A glutamate ends the target chain, placing a negative charge beside a helix that offers leucine and valine side chains to a partner. The target is a bacterial carboxymuconolactone decarboxylase-like domain-containing protein, and its partner here is a 75-residue minibinder. All structures and binding outcomes below are predicted, not measured.

Target sequence: MDQKLHDQGLANRKEVLGAEYVERSLSQADDFNQELQEVLNEYCWGKIWSGNGLDRKQRSILNLGMLAALGRSHEFKLHFRGALNNGVSIEELKDVLLQITGYCGFPAGVESFRLAREVLNEVNGE

Starting binder: GPSAAELEAMTEEELIALVMSKQEDEGLVPFVLQDKDGNPTMVVRVDPSGEVEQDLTDAERENFMQTMRRKLLRQ

Folding the sequences together gives this model.
Amino acid sequence: MDQKLHDQGLANRKEVLGAEYVERSLSQADDFNQELQEVLNEYCWGKIWSGNGLDRKQRSILNLGMLAALGRSHEFKLHFRGALNNGVSIEELKDVLLQITGYCGFPAGVESFRLAREVLNEVNGE
Amino acid sequence: GPSAAELEAMTEEELIALVMSKQEDEGLVPFVLQDKDGNPTMVVRVDPSGEVEQDLTDAERENFMQTMRRKLLRQ
């Protein structure tokens, strides 16, 4: 394990997804999935998210499209929260959801709007 | 926690300090502003030092203060 890359990845992960959420996920890790968490922190969050070609805002938008197309509702909500953290505006998010609707189909689009509402409510403590 | 009357009396800086003291965040913390009908309109982001990352109009600042008060009352 590259400890520097792992530590940078963990910092990136907390800044994007929220420290409280990430710390809770890591505290629930066990011997069965600990290596997955290490690979996520080092490779996904460290190597990939530290790339210079896209900034965090752009990466969050890209992830929303991919996760909606894959039907990954839990990960969509996590990265919708990440988009809010990374500076994506309400106007931009509505356009992202409409882009998803046009290119992934209305069922995926309707679901994406519902999940987005859930996250917006959760952020305000609702 | 503070009462609604106590929250109403707090300055913006006091509200930010209180909200941020209840979180252990290492990145930007978002607050979703709403219009009178409850529709989301804007995201305000506060860094861990308590600094607001955007320039807010007077109306947006008041909405932000109300958003923080509502969040604190819900705990």

Each candidate edits the working design, the best binder so far, which is initially the starting sequence.

## Candidate 1

Glu24→Met/Pro30→Asn comes out ahead in the prediction. The binder's loop residue Glu24 sat near target Glu23, and methionine removes that like-charge pairing. On the first strand, Asn30 keeps proline's contact with target Leu84, gives up target Val123 and hydrogen-bonds to target Asn85. Binder Asp25 also gains a hydrogen bond to the backbone of target Ala19. Either edit could be responsible, and both enter the working design.

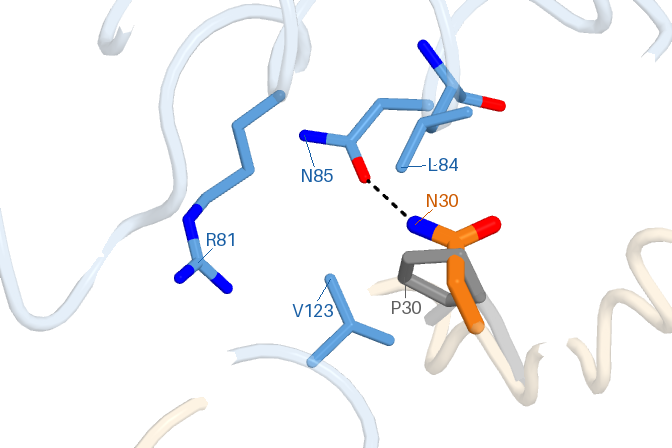
Pro30→Asn near target Leu84 and Asn85, with the old side chain gray, the new one orange and target residues blue. Only one of the repeated predictions is pictured each time, with dashes for its possible hydrogen bonds; the text follows the consensus of the predictions, so the two can differ.

## Candidate 2

Met24→Asn/Asp25→Gln/Asn30→Leu/Val43→Leu is predicted to bind worse. Leu30 still touches target Leu84, but its side chain cannot hydrogen-bond to target Asn85, and Gln25 loses the bond to target Ala19. On the second strand, position 43 shifts from target Ile90 to Leu84. These changes apparently outweigh a new bond from binder Arg45 to the target's Asn85 backbone.

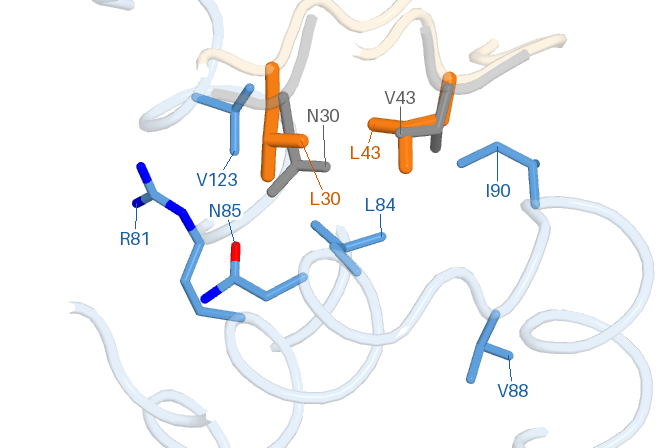
Asn30→Leu/Val43→Leu with target Leu84, Asn85 and Ile90.

## Candidate 3

Met24→Glu/Asn39→Asp/Arg45→Met/Arg74→Lys is a poorer predicted binder. Asp39 gains a salt bridge to target Arg117, and Met45 still rests on target Gly87. On the third helix, however, Lys74 loses arginine's salt bridge to target Glu126 and its bond to the target's Asn124 backbone. Positive charge alone may not replace arginine's longer, branched tip.

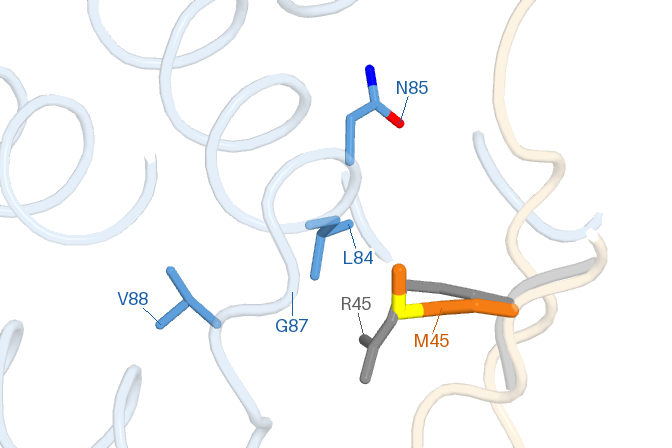
Arg45→Met beside target Leu84, Gly87 and Val88.

## Candidate 4

Asp25→Lys/Thr41→Val comes out behind in the prediction. Asp25 lay against target Ala19 and Glu20, whereas lysine finds no stable partner despite the nearby acids. Position 41 only grazes target Ile90 either way, so the lost loop contact is the likelier cause.

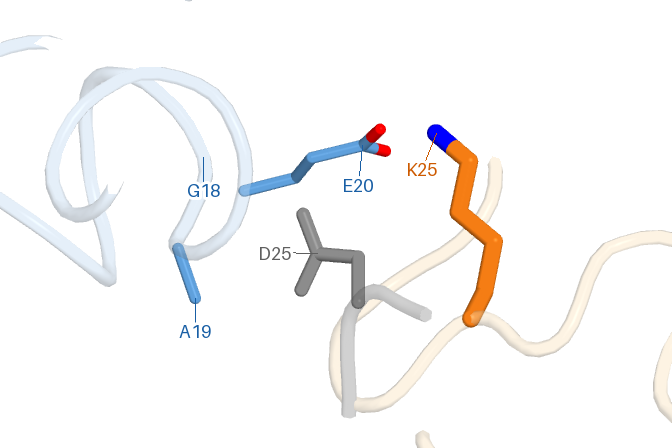
Asp25→Lys near target Gly18, Ala19 and Glu20.

## Candidate 5

Val32→Thr/Arg74→Leu is predicted to bind far worse, with no reliable placement on the target. On the first strand, Val32 nestled against target Leu120 and Val123 while its backbone bonded to target Asn124. Threonine brings a hydroxyl to that nonpolar patch, and Leu74 cannot form a salt bridge with target Glu126. Either could be costly.

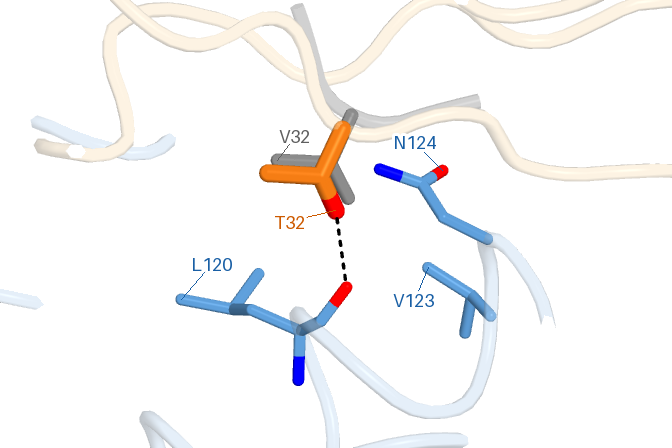
Val32→Thr with target Leu120, Val123 and Asn124.

## Candidate 6

Leu28→Gln/Val32→Gln/Gln34→His/Pro40→Trp falls far behind in the prediction. The complex is too uncertain to show new contacts. Glutamine puts a polar group in valine's hydrophobic seat, and tryptophan may be too bulky where the binder's loop residue Pro40 met target Arg117 and Leu120.

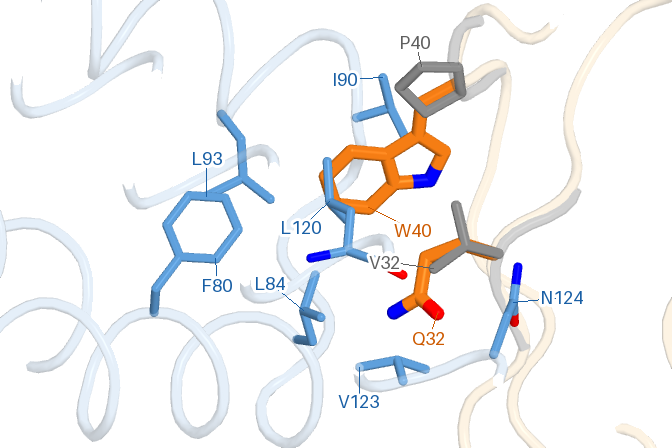
Pro40→Trp/Val32→Gln laid onto the earlier design's pose, near target Ile90, Leu120 and Val123.

## Candidate 7

Gln34→Lys is a better predicted binder. At this first-strand position, glutamine hydrogen-bonded to target Glu126. Lysine makes a salt bridge there and adds a hydrogen bond to target Asn121. Because the edit stands alone, it earns the credit, probably by pairing a flexible positive side chain with the terminal acid. It joins the working design.

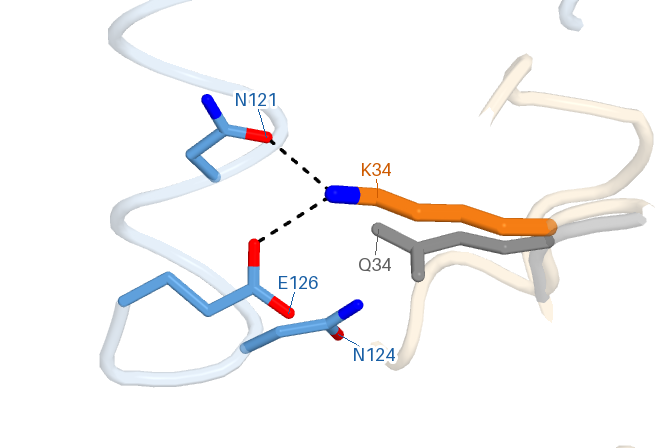
Gln34→Lys with target Asn121, Asn124 and Glu126.

## Candidate 8

With Asp25→Met/Asn30→Met/Val32→Glu/Met42→Phe, predicted binding is much worse, and no dependable complex emerges. The new methionines replace residues that hydrogen-bonded to target Ala19 and Asn85. Glu32 would press a charge against target Leu120 and Val123, plausibly a heavy penalty, since charges resist leaving water.

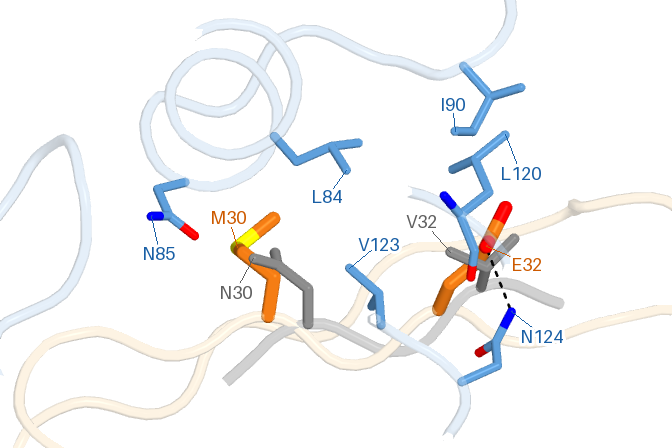
Val32→Glu/Asn30→Met near target Leu84, Asn85, Leu120 and Val123.

## Candidate 9

Gln23→Glu/Leu28→Ile/Lys34→Arg/Lys36→Ala is predicted to bind better. Arg34 keeps lysine's hydrogen bond to target Asn121 and salt bridge to target Glu126. In the binder's loops, positions 23 and 36 make no lasting contact before or after, and position 28 still just brushes target Asn85. The contacts do not explain the gain. All four edits pass into the working design.

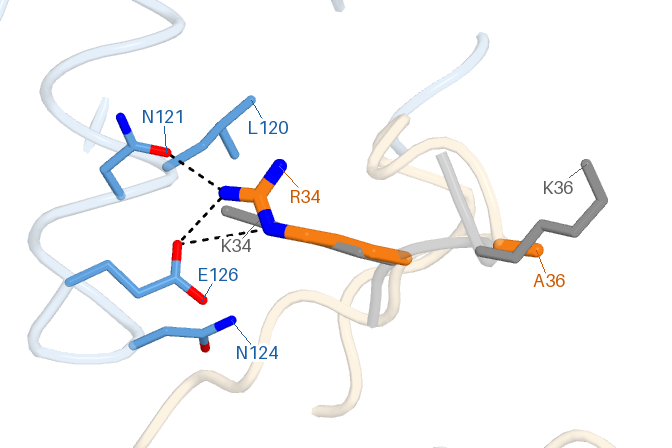
Lys34→Arg/Lys36→Ala with target Asn121 and Glu126.

## Candidate 10

Asp25→Arg/Gly27→Gln gives a poorer predicted binder. Arg25 lies along target Ala19, Glu20 and Glu23 but loses aspartate's hydrogen bond, while Gln27 bonds to the target backbone at Ala19 and Glu20. Binder Arg34 also ends up near the positive target Arg117. That repulsion and the lost bond may outweigh the additions.

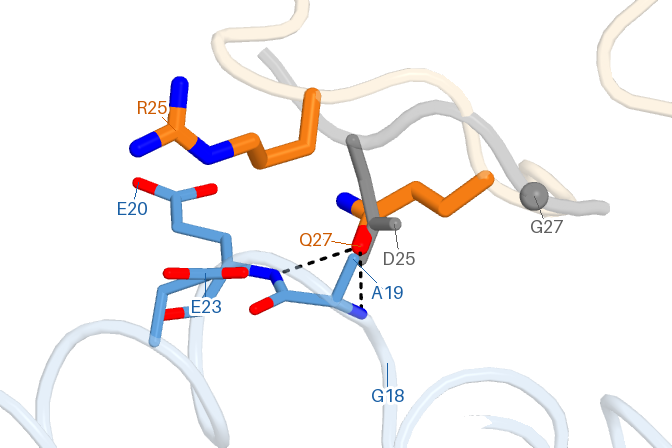
Asp25→Arg/Gly27→Gln beside target Ala19, Glu20 and Glu23.

## Candidate 11

The prediction puts Val32→His/Arg34→Lys/Val43→Ile/Arg45→Ile far behind, without a trustworthy binding position. Lysine has already served well at position 34, so suspicion falls elsewhere. Histidine, larger and more polar than valine, may fit poorly against target Leu120 and Val123, though the second-strand edits could also contribute.

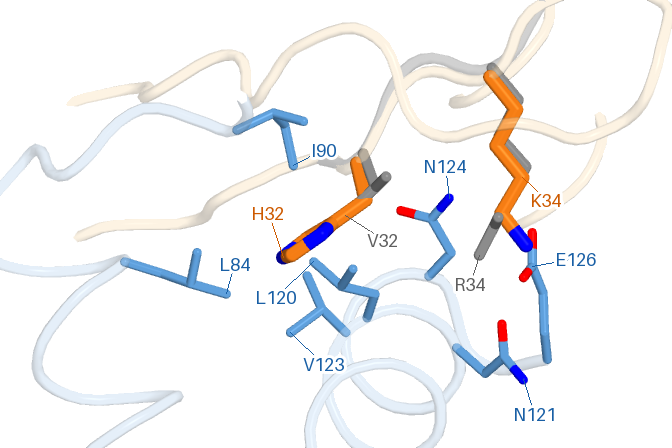
Val32→His/Arg34→Lys laid onto the earlier design's pose, near target Leu120, Val123 and Glu126.

## Candidate 12

Asp25→Arg/Glu60→Gln is predicted to bind worse. Arginine gives up aspartate's fit against target Gly18 and Ala19, including the hydrogen bond. Position 60, on the binder's third helix, makes no consistent contact in either form, which points toward the loop edit.

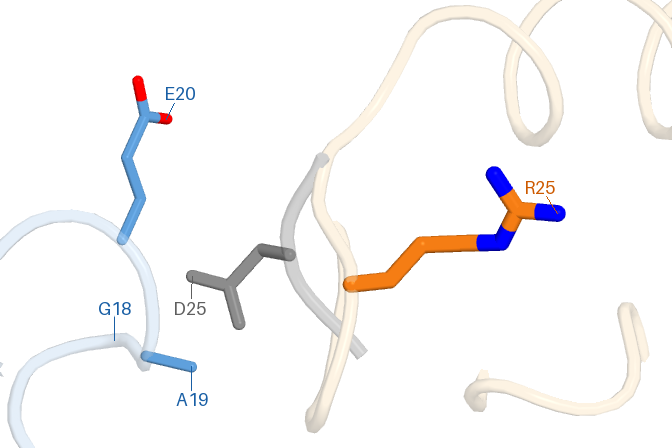
Asp25→Arg near target Gly18, Ala19 and Glu20.

## Candidate 13

Asn30→Val/Phe31→Val/Arg45→Leu/Thr67→Ser is a much poorer predicted binder, and its placement is unresolved. Val30 lacks the amide that bonded to target Asn85, and Leu45 replaces the arginine resting on target Gly87. Binder Phe31 and Thr67 hardly met the target, but shrinking them might disturb the binder's own packing.

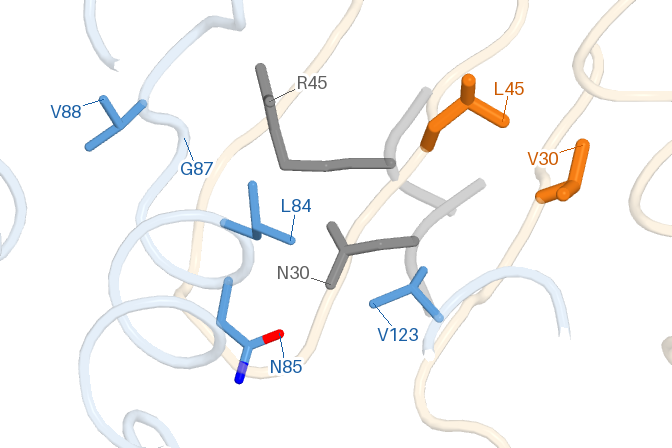
Asn30→Val/Arg45→Leu laid onto the earlier design's pose, beside target Leu84, Asn85 and Gly87.

## Candidate 14

Phe31→Trp/Met42→Leu/Arg45→Asp/Arg74→Met comes out far behind in the prediction, with no credible docked arrangement. Methionine cannot reproduce Arg74's salt bridge to target Glu126, and Asp45 reverses the charge beside target Gly87. Both are plausible causes, but neither is isolated.

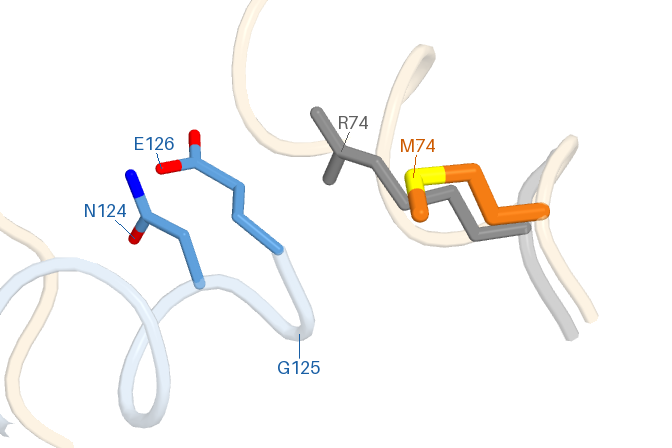
Arg74→Met laid onto the earlier design's pose, near target Asn124, Gly125 and Glu126.

## Candidate 15

For Val19→Ser/Asp25→Arg, predicted binding is worse. Binder position 19, on the second helix, has no stable target contact either way. Arg25 merely skims target Ala19, where aspartate made a hydrogen bond. Added contact between binder Val32 and target Asn124 apparently does not compensate.

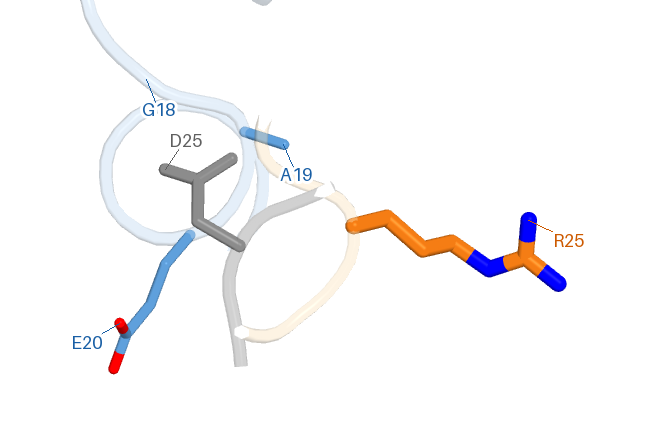
Asp25→Arg with target Gly18, Ala19 and Glu20.

## Candidate 16

Asp25→Lys/Lys71→Thr is predicted to bind far worse. The binder loop again loses its bond to target Ala19, and binder Glu26 approaches the like-charged target Glu23. On the third helix, Lys71 bonded to the backbone of target Val123 and leaned on target Asn124; the shorter threonine does neither. Losing two attachments may explain the large drop.

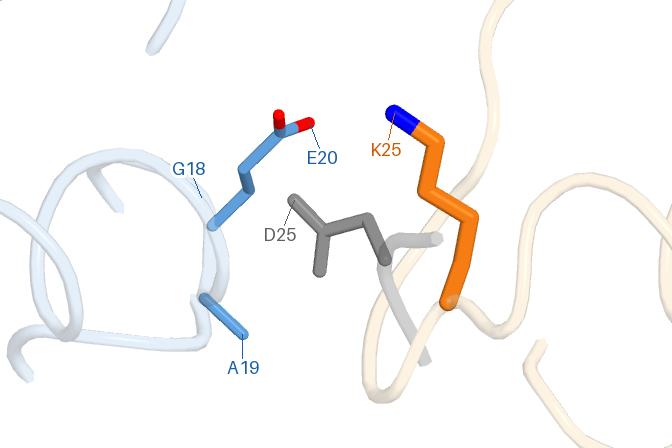
Asp25→Lys beside target Gly18, Ala19 and Glu20.

## Candidate 17

Ile28→Pro/Arg34→Gln makes a far poorer predicted binder. Neutral Gln34 loses the salt bridge to target Glu126 and the hydrogen bond to target Asn121, and binder Lys71 slips off target Asn124. A new backbone bond from binder Gly38 to target Arg117 seems insufficient. Pro28 remains peripheral but may constrain its loop.

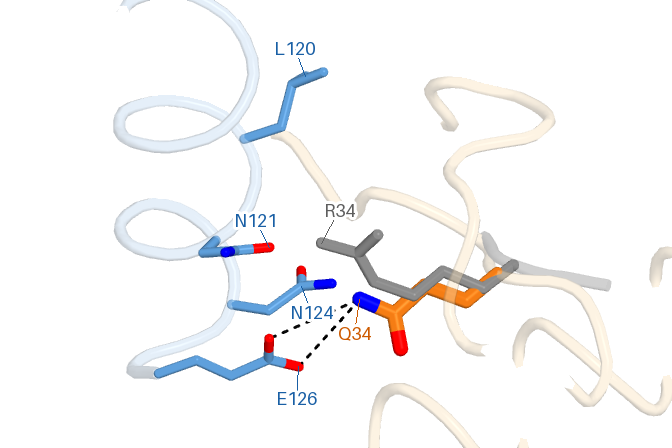
Arg34→Gln with target Asn121, Asn124 and Glu126.

## The resulting design

Candidate 9 is the best overall and is predicted to bind far better than the start, with a confidently modelled interface. It carries Gln23→Glu/Glu24→Met/Leu28→Ile/Pro30→Asn/Gln34→Arg/Lys36→Ala.

Final binder: GPSAAELEAMTEEELIALVMSKEMDEGIVNFVLRDADGNPTMVVRVDPSGEVEQDLTDAERENFMQTMRRKLLRQ

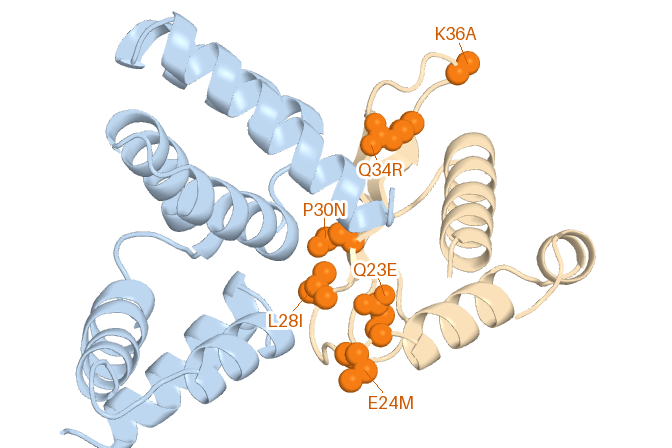
The final complex, with the target pale blue, the binder pale orange and side chains that differ from the start as orange spheres.

The predictions favor a small hydrophobic side chain, valine, at binder position 32 against target Leu120 and Val123. Around it they favor long positive residues: lysine or arginine at 34 for target Asn121 and Glu126, Arg74 for target Asn124 and Glu126, and Lys71 for the target's Val123 backbone. Elsewhere they prefer short hydrogen-bonding residues, Asp25 at target Ala19 and Asn30 at target Asn85, while binder Pro40, Val43 and Arg45 supply further packing.

Only position 34 was changed alone, so the other preferences are less certain. With that caution, the predictions argue against polar or charged residues at binder position 32, positive residues at 25, hydrophobic replacements for Asn30, and removing the positive charge at 34, 71 or 74.